Editing an antibody against an archaeal DUF309 protein

The surface covered by this antibody Fv was mostly helical, with a short loop alongside, and mixed aromatic, aliphatic, polar and charged side chains. It belonged to a DUF309 domain-containing protein from Archaea. All structures and binding outcomes here were predictions, with no experimental measurements behind them.

Target sequence: MPQPKARELSQDEMNLLEEGLEEFDNGRYWHAHESWEDLWNSLKRRFAPPEEVLLVQGMIQTSALLLHYENKNHRGVTSQWEKLYPKLQDWGVAWGLDIATHLTAIETFAADVNLWSKDPRGHLFPRA

Starting antibody: VH: QITLKESGPTLVKPTQTLTLTCTVSGFSLTEYDVHWIRQPPGKALEWLGVIYAGGDVEYNAAFMSRLTITKDNSKNQVVLTMNNMDPVDTATYYCARENEFIDSFLYWGQGTLVTVSS VL: DIQMTQSPSSLSASVGDRVTITCKASQDINRNVAWYQQKPGKAPKLLIYDASKRLTGVPDRFSGSGYGTDFTFTISSLQPEDIATYFCQQLKSTPFTFGQGTKLEIK

This is the structural model for those sequences.
Amino acid sequence: MPQPKARELSQDEMNLLEEGLEEFDNGRYWHAHESWEDLWNSLKRRFAPPEEVLLVQGMIQTSALLLHYENKNHRGVTSQWEKLYPKLQDWGVAWGLDIATHLTAIETFAADVNLWSKDPRGHLFPRA
Amino acid sequence: QITLKESGPTLVKPTQTLTLTCTVSGFSLTEYDVHWIRQPPGKALEWLGVIYAGGDVEYNAAFMSRLTITKDNSKNQVVLTMNNMDPVDTATYYCARENEFIDSFLYWGQGTLVTVSS
Amino acid sequence: DIQMTQSPSSLSASVGDRVTITCKASQDINRNVAWYQQKPGKAPKLLIYDASKRLTGVPDRFSGSGYGTDFTFTISSLQPEDIATYFCQQLKSTPFTFGQGTKLEIK
């Protein structure tokens, strides 16, 4: 399958992306999703390509997965993994972000729900 | 603004088929799962089933022989069909949705009371 | 199926009292418990999720605790507006089962 290509975000949308990244990289997963929900709604309002809308939703879901992992919530982690994977699996790079590397890292947390041996705060969202 | 709203008949005769529609707003049915839950008067809530964003369904085994859940993503509608209604099926029927971060039913419709009697 | 046994079924208390409601799961559900408030003619309102996490906007007097099979919901200082029925629910696995409820009244 060909990899999708992300189109340029507006400046306001880029600011929302970057706000969410700052929150995510500091382990404030709830706050990251607030900025990325605004981005997601902006894309939906302007009828952005469906794969980009799903990409942002998938990024929100990676933040939710890590919060559930911190709380040792097995169902929360597994449910978010099942939902986010088809949204992210075909991406390489988007908006200066390495989506493929991020997805691989998130998978290691999803696979660790029997052990809870990892620290999500050590994972920063990879830049391309 | 996320909303769910149930609609359909309020009175059904025994043996008839119940059809209820949950109309959603503020999210797409391709994004989120929608659950059906009912509450007989004065009794505990009962989870009936779910239709997943991808279109798969899961039913409570106690109801699965007479329960069907479908959806139309373009109409923002989830449809509950329950065959062979009986007076014990008298209940308020709700549709509900979780949040990604709150793995619990945060969003509920107002509910619709369905009475099954002759 | 996982059963949720809730007690008491009804409770009468005075304004300012500490109220405690318990739920026992028939098997280990970790922290996968939610607590709801329901007023007559209304849908349930989520108060507590993941056993102990208070939903934003829910007053501090509401709290939850527990792990495994034994869970507790507490109102630290009962207010007149807290008259309602309260339910626990397990969210470990389908079917997502509910406790039978506790009807709370003010003396």

Antibody residues are marked HC (heavy chain) or LC (light chain) and numbered sequentially along each chain; unmarked residues belong to the target. Each variant was made from and compared with the best design so far, called the parent sequence.

The first variant changed HC Phe101 to Tyr and HC Asp103 to Thr, both in CDR-H3. The phenylalanine had rested against Trp30, His33, Ser63, Ala64 and Leu67, while the aspartate formed a salt bridge with Arg75. For this variant, predicted binding improved greatly, and it became the parent sequence. The antibody shifted, setting the tyrosine among His33, Glu37, Ile60, Gln61 and Ala64, with backbone hydrogen bonds to His68 and Gln80. The threonine made little contact, and HC Asp33 switched from Lys83 to Arg75. A hydroxyl-bearing ring plausibly suited this partly polar site, though either edit could have driven the gain.

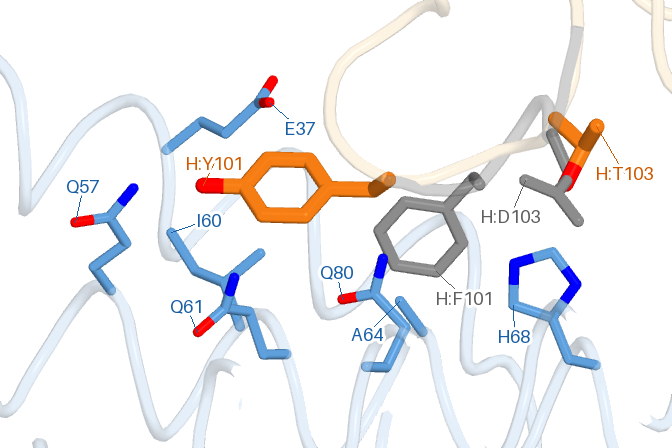
HC Phe101 to Tyr and HC Asp103 to Thr, old side chains gray and new ones orange, with target residues including Glu37, Ile60, Gln61 and His68 in blue. These views use one predicted model apiece and draw its polar contacts as dashes; only those that persist from model to model count as bonds in the text.

Next came HC Tyr101 to Ile, at that same site, and LC Phe96 to Asp, replacing a CDR-L3 ring that lay against Arg75. The sequence containing both was predicted to bind more loosely. Isoleucine kept His33 and Ala64 but no longer reached Glu37, Ile60 or Gln61. In a shifted pose, the new aspartate paired with Arg75 while HC Asp33 and HC Glu98 let go of it, so the added charge apparently just displaced existing partners.

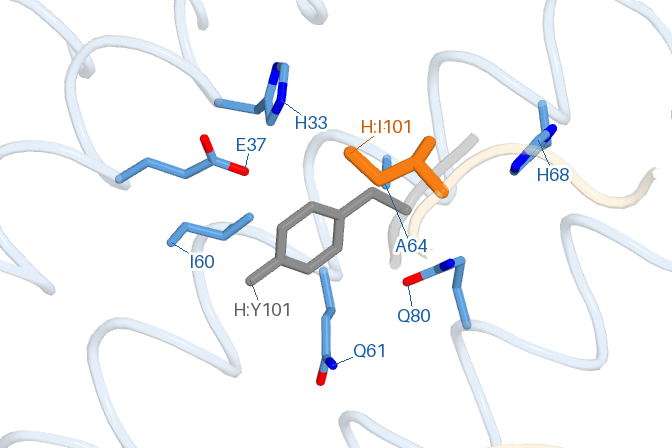
HC Tyr101 to Ile, with target His33, Glu37, Ile60, Gln61 and Ala64.

LC Asn30 to Tyr in CDR-L1 was paired with LC Lys53 to Arg in CDR-L2. The old residues had touched Asn71 and Trp30, respectively. Relative to the parent sequence, these edits made the modelled interaction stronger, and both were carried forward. The tyrosine spanned Asn71 and Lys72, the arginine stayed on Trp30, and LC Lys92 gained a hydrogen bond to the Lys72 backbone. Broader coverage of the target's loop may have helped.

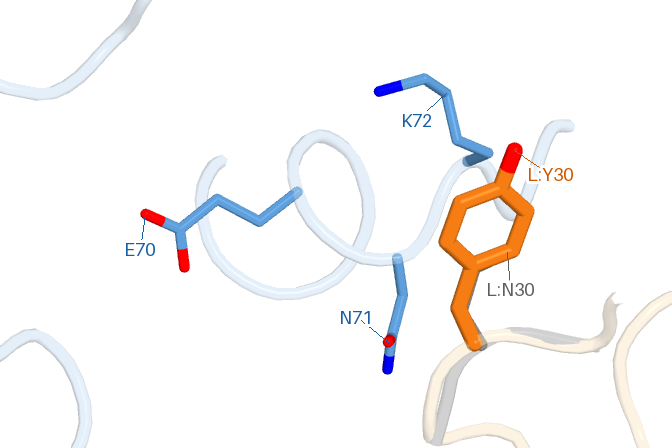
LC Asn30 to Tyr beside target Glu70, Asn71 and Lys72.

HC Ile102 to Phe altered a CDR-H3 residue touching Trp30, Leu67 and His68, while LC Lys92 to Leu replaced the CDR-L3 residue bonded to Lys72. Introduced together, they were a predicted improvement for binding and entered the parent sequence. The phenylalanine nestled against Trp30, His33 and Leu67, whereas the leucine only grazed the target. New hydrogen bonds joined HC Thr103 to Asn73 and LC Tyr49 to Trp30. An aromatic ring probably suited this ring-rich patch, although its effect was not isolated.

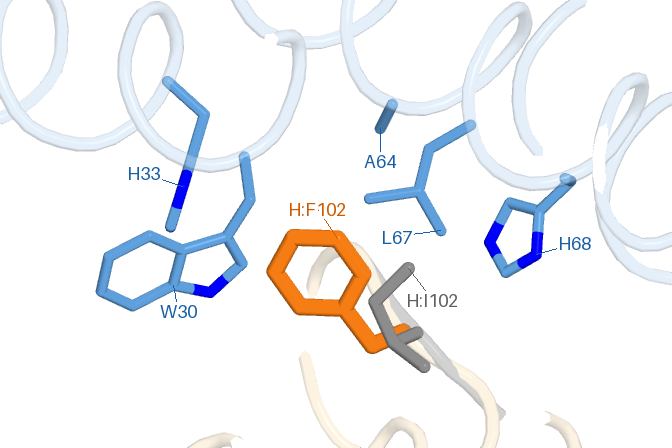
HC Ile102 to Phe among target Trp30, His33, Leu67 and His68.

Another variant combined HC Glu98 to Tyr in CDR-H3 with LC Leu91 to Asn in CDR-L3. The glutamate had paired with Arg75, and the leucine's backbone had bonded to Asn73. For this variant, computed binding deteriorated. The backbone bond survived, but the tyrosine found no stable partner and LC Phe96 left Arg75. Poorer engagement of that arginine was a likely cause.

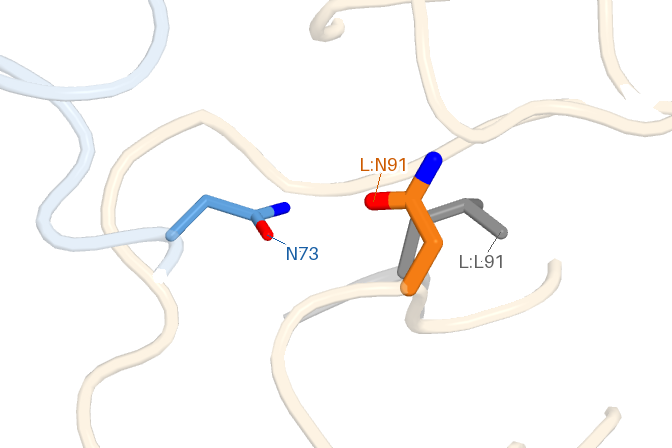
LC Leu91 to Asn next to target Asn73.

HC Tyr32 to Gln changed a CDR-H1 residue that only brushed Lys83, and LC Arg53 to Val changed one lying on Trp30. This sequence bound more loosely in the prediction. Both replacements kept the same neighbours, and some packing was even gained elsewhere, so the contacts did not explain the loss.

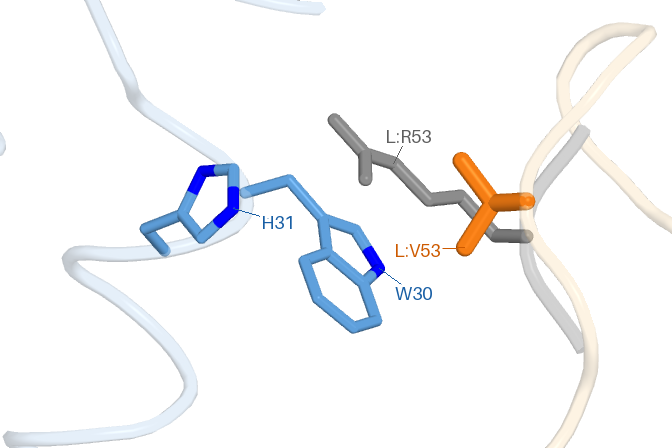
LC Arg53 to Val near target Trp30 and His31.

HC Tyr101 to Ile was then tried with LC Arg53 to Lys. The tyrosine had contacted His33, Ile60, Gln61 and Ala64, and the arginine Trp30. Compared with the parent sequence, the pair made the predicted interaction weaker. Lysine still met Trp30, but isoleucine again missed Ile60 and Gln61, and neighbouring CDR-H3 hydrogen bonds to Gln80 and Asn73 disappeared. The shorter side chain probably filled the site less well.

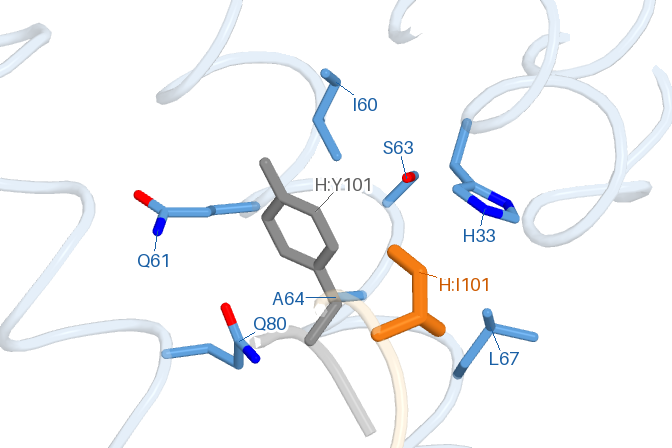
HC Tyr101 to Ile, with target His33, Ile60, Gln61, Ala64 and Leu67.

LC Arg53 to His revisited the Trp30 contact, alongside LC Leu92 to Ile, where the leucine had skimmed Asn71, Lys72 and Asn73. In this antibody, the edits were a roughly neutral change for modelled binding, and the parent sequence was retained. Histidine stayed against Trp30 and isoleucine leaned on Lys72. One flat side-chain group could apparently stand in for another, as could one aliphatic residue for its isomer.

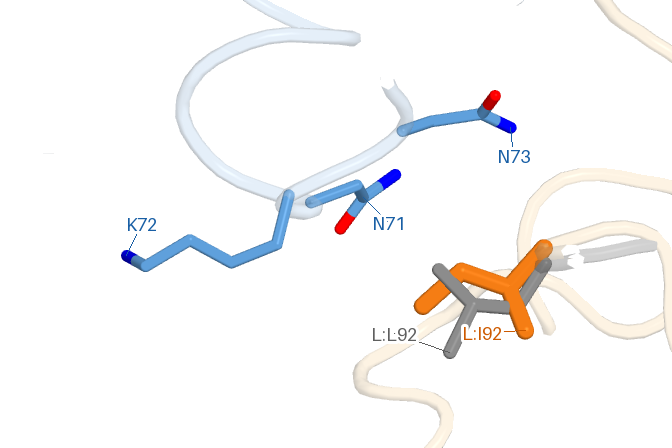
LC Leu92 to Ile beside target Asn71, Lys72 and Asn73.

HC Tyr101 to His and LC Phe96 to Tyr exchanged two rings, the first reaching Ile60 and Gln61 and the second flanking Arg75. For this variant, binding was expected to decline. Histidine kept much of the packing and hydrogen-bonded to Glu37, but lost His33. The new tyrosine scarcely met Arg75, and the HC Glu98 salt bridge broke. Disturbance at either site could have outweighed the new bond.

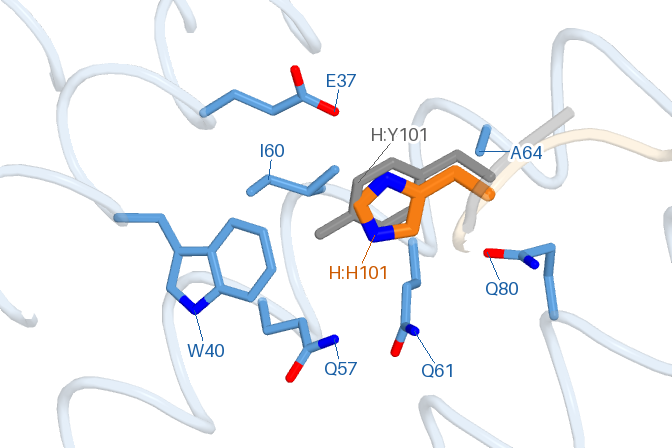
HC Tyr101 to His among target Glu37, Ile60, Gln61 and Ala64.

LC Tyr30 to Asp replaced the ring across Asn71 and Lys72, while LC Tyr49 to Phe altered a framework residue hydrogen-bonded to Trp30. The resulting sequence was computed to bind less tightly. Phenylalanine touched Trp30 but had no hydroxyl to bond with it. Aspartate reached only Asn71, where LC Arg31 and LC Asn32 also lost contacts, suggesting that the grip of CDR-L1 as a whole had slackened.

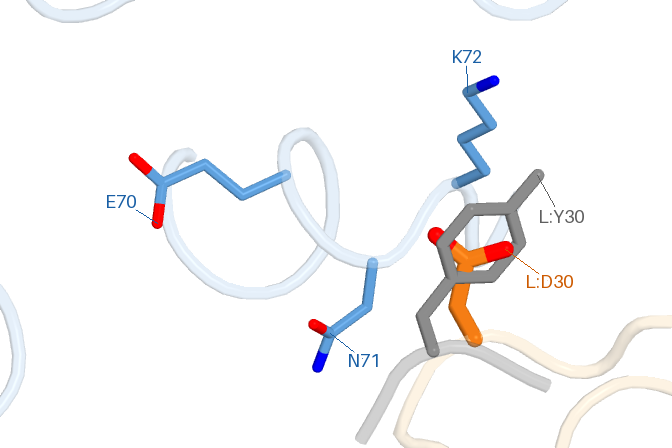
LC Tyr30 to Asp near target Glu70, Asn71 and Lys72.

HC Glu58 to Gly, at a CDR-H2 position without lasting target contact, accompanied HC Glu100 to Asp, at a CDR-H3 position whose backbone bonded to Gln80. Relative to the parent sequence, they made the predicted interaction neither stronger nor weaker, and were not kept. Glycine stayed clear of the target and aspartate preserved the backbone bond, which probably explained the tolerance. HC Glu98 and LC Phe96 lost their Arg75 contacts while LC Asn32 gained a bond to Asn71, so such losses did not always bring a net cost.

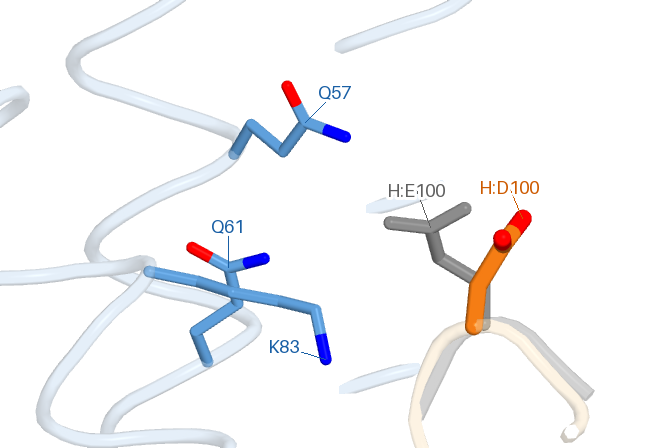
HC Glu100 to Asp, with target Gln57, Gln61 and Lys83.

HC Tyr101 to Asp and LC Tyr49 to Ser replaced the ring reaching Ile60 and Gln61 and the one bonded to Trp30. Introduced together, they were a setback for computed binding. Serine touched Trp30 without the hydrogen bond. Aspartate lay against Trp30 and His33, while HC Phe102 lost both of these and Leu67. A small charged residue seemed poorly matched to a site that had accommodated a large ring.

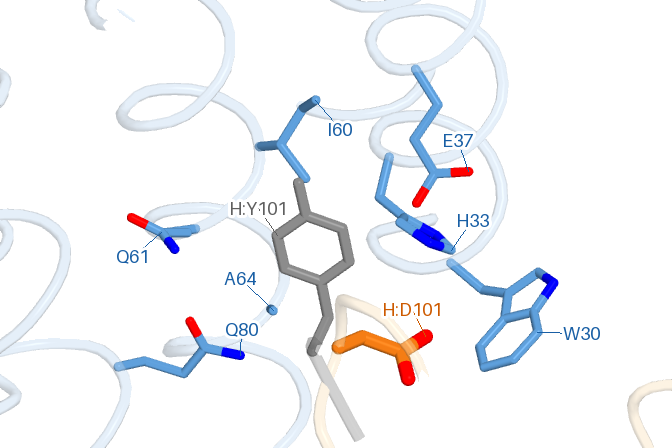
HC Tyr101 to Asp, with target Trp30, His33, Glu37 and Ile60.

LC Arg31 to Asn in CDR-L1 came with LC Leu92 to Asp. The arginine had held Asn71 through packing and a backbone hydrogen bond, and the leucine had lightly touched the adjoining loop. For this variant, predicted binding deteriorated sharply. Asparagine kept the packing but not the bond, aspartate only grazed Arg75, and HC Asp33 lost its salt bridge there. LC Tyr30 also left Asn71. A looser hold on both target residues, plus a poorly paired charge, may have been responsible.

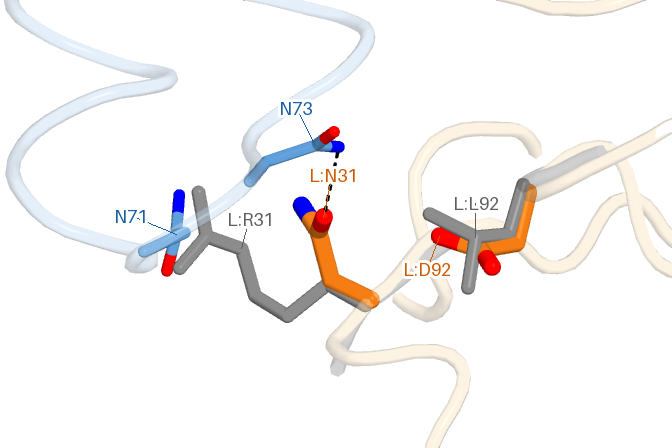
LC Arg31 to Asn and LC Leu92 to Asp near target Asn71 and Asn73, with the old antibody laid onto the new pose.

HC Glu98 to Tyr was then combined with LC Arg31 to Asn, changing partners of Arg75 and Asn71, respectively. The sequence containing both was modelled to bind far more loosely. Asparagine made a hydrogen bond to Asn71, but tyrosine merely brushed His68, and Arg75 lost its pairing with HC Asp33 as well. Leaving that positive charge without either acid was probably costly.

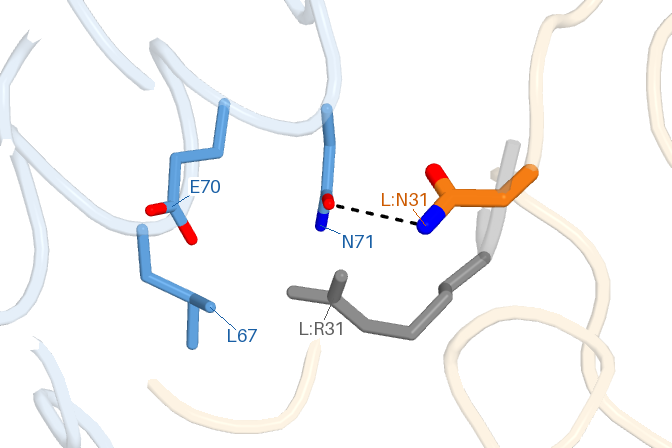
LC Arg31 to Asn beside target Leu67, Glu70 and Asn71.

HC Glu100 to Asp and LC Leu91 to Ser changed residues whose backbones bonded to Gln80 and Asn73, respectively. Against the parent sequence, they made the computed interaction weaker. Serine kept its bond, but aspartate lost Gln80 and sat near the similarly charged Glu37, while HC Thr103 released Asn73. Repulsion may have contributed, although the earlier tolerance of this aspartate suggested that the accompanying edit mattered.

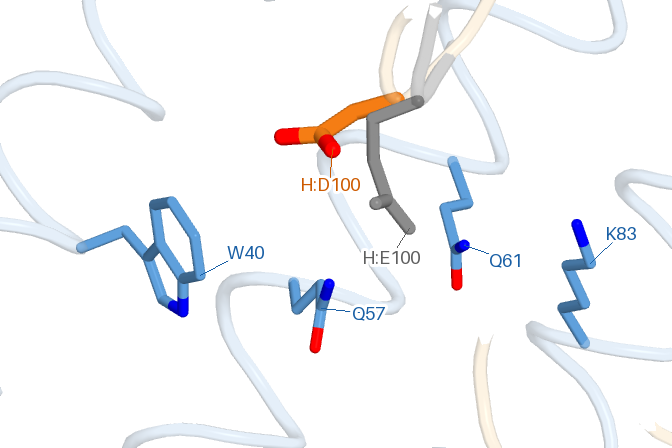
HC Glu100 to Asp, with target Trp40, Gln57, Gln61 and Lys83.

HC Asp33 to Pro replaced the CDR-H1 acid paired with Arg75, and HC Tyr101 to Phe altered the ring against His33, Ile60, Gln61 and Ala64. In this antibody, the pair was a predicted setback. Phenylalanine kept all those neighbours and added Trp40, whereas proline hardly touched Arg75. The missing salt bridge was a plausible cause, but hydrogen bonds to Asn73 and Trp30 also vanished, and a role for the hydroxyl could not be excluded.

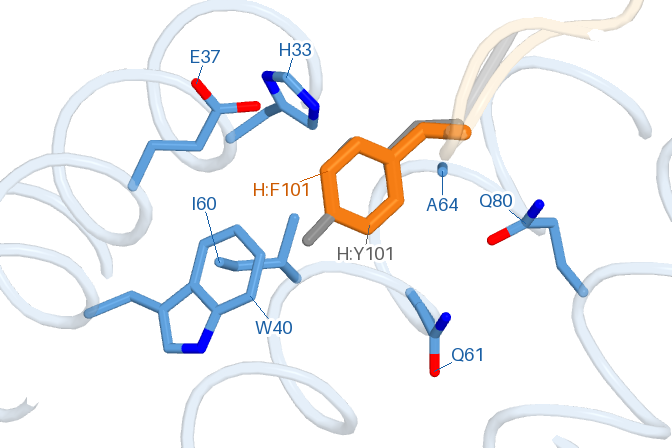
HC Tyr101 to Phe among target His33, Trp40, Ile60, Gln61 and Ala64.

HC Tyr32 to Trp, at a position just within reach of Lys83, was paired with HC Glu98 to Tyr, at a salt bridge to Arg75. For this variant, expected binding fell steeply. Neither new ring found a lasting contact. HC Asp33 also parted from Arg75 and the CDR-H3 backbone bonds rearranged, suggesting that added bulk and lost charge unsettled the heavy chain's fit.

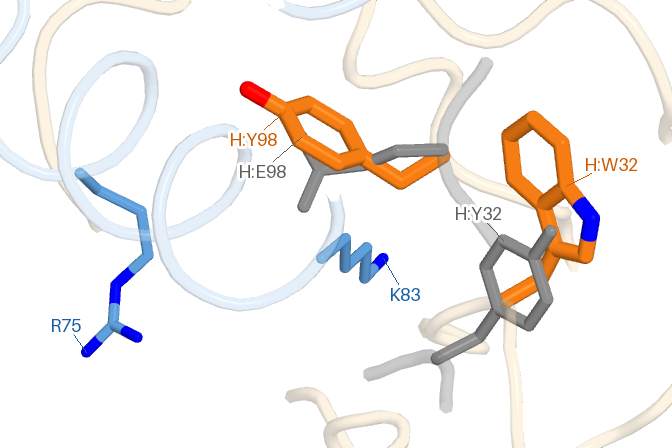
HC Glu98 to Tyr and HC Tyr32 to Trp, with target Arg75 and Lys83.

The best design overall was the fourth variant, predicted to bind far better than the start, with a confidently modelled interface. It carried HC Tyr101, HC Phe102 and HC Thr103, together with LC Tyr30, LC Arg53 and LC Leu92.

Final sequence: VH: QITLKESGPTLVKPTQTLTLTCTVSGFSLTEYDVHWIRQPPGKALEWLGVIYAGGDVEYNAAFMSRLTITKDNSKNQVVLTMNNMDPVDTATYYCARENEYFTSFLYWGQGTLVTVSS VL: DIQMTQSPSSLSASVGDRVTITCKASQDIYRNVAWYQQKPGKAPKLLIYDASRRLTGVPDRFSGSGYGTDFTFTISSLQPEDIATYFCQQLLSTPFTFGQGTKLEIK

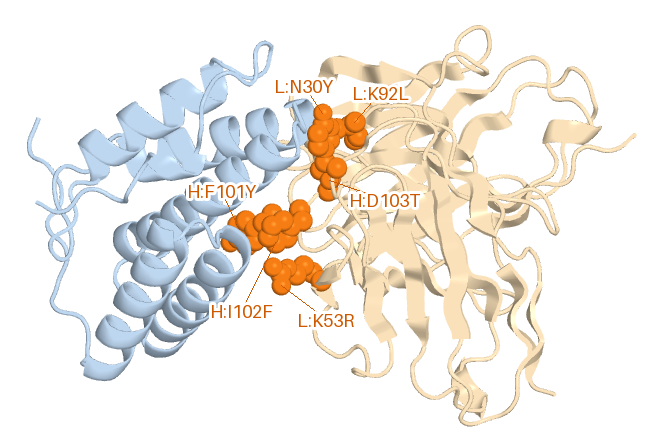
The whole final complex, target pale blue and antibody pale orange, with side chains that differ from the start as orange spheres.

Because edits came in pairs, preferences at single positions remained inferences. The predictions favored two aromatic residues on the target's helices, HC Tyr101 reaching Ile60 and Gln61 and HC Phe102 against Trp30, His33 and Leu67, followed by the small polar HC Thr103 at Asn73. Around Arg75 they favored the acids HC Asp33 and HC Glu98, with LC Phe96 alongside. Near Asn71 and Lys72 they favored the ring of LC Tyr30, the retained LC Arg31 and an aliphatic residue at LC position 92; at Trp30, the hydroxyl of LC Tyr49 and arginine or histidine at LC position 53. They disfavored variants with smaller side chains at HC position 101, tyrosine at HC position 98, asparagine at LC position 31, or aspartate at LC positions 30, 92 or 96. Above all, they favored keeping HC Asp33 paired with Arg75, a salt bridge missing from every variant with a large predicted loss.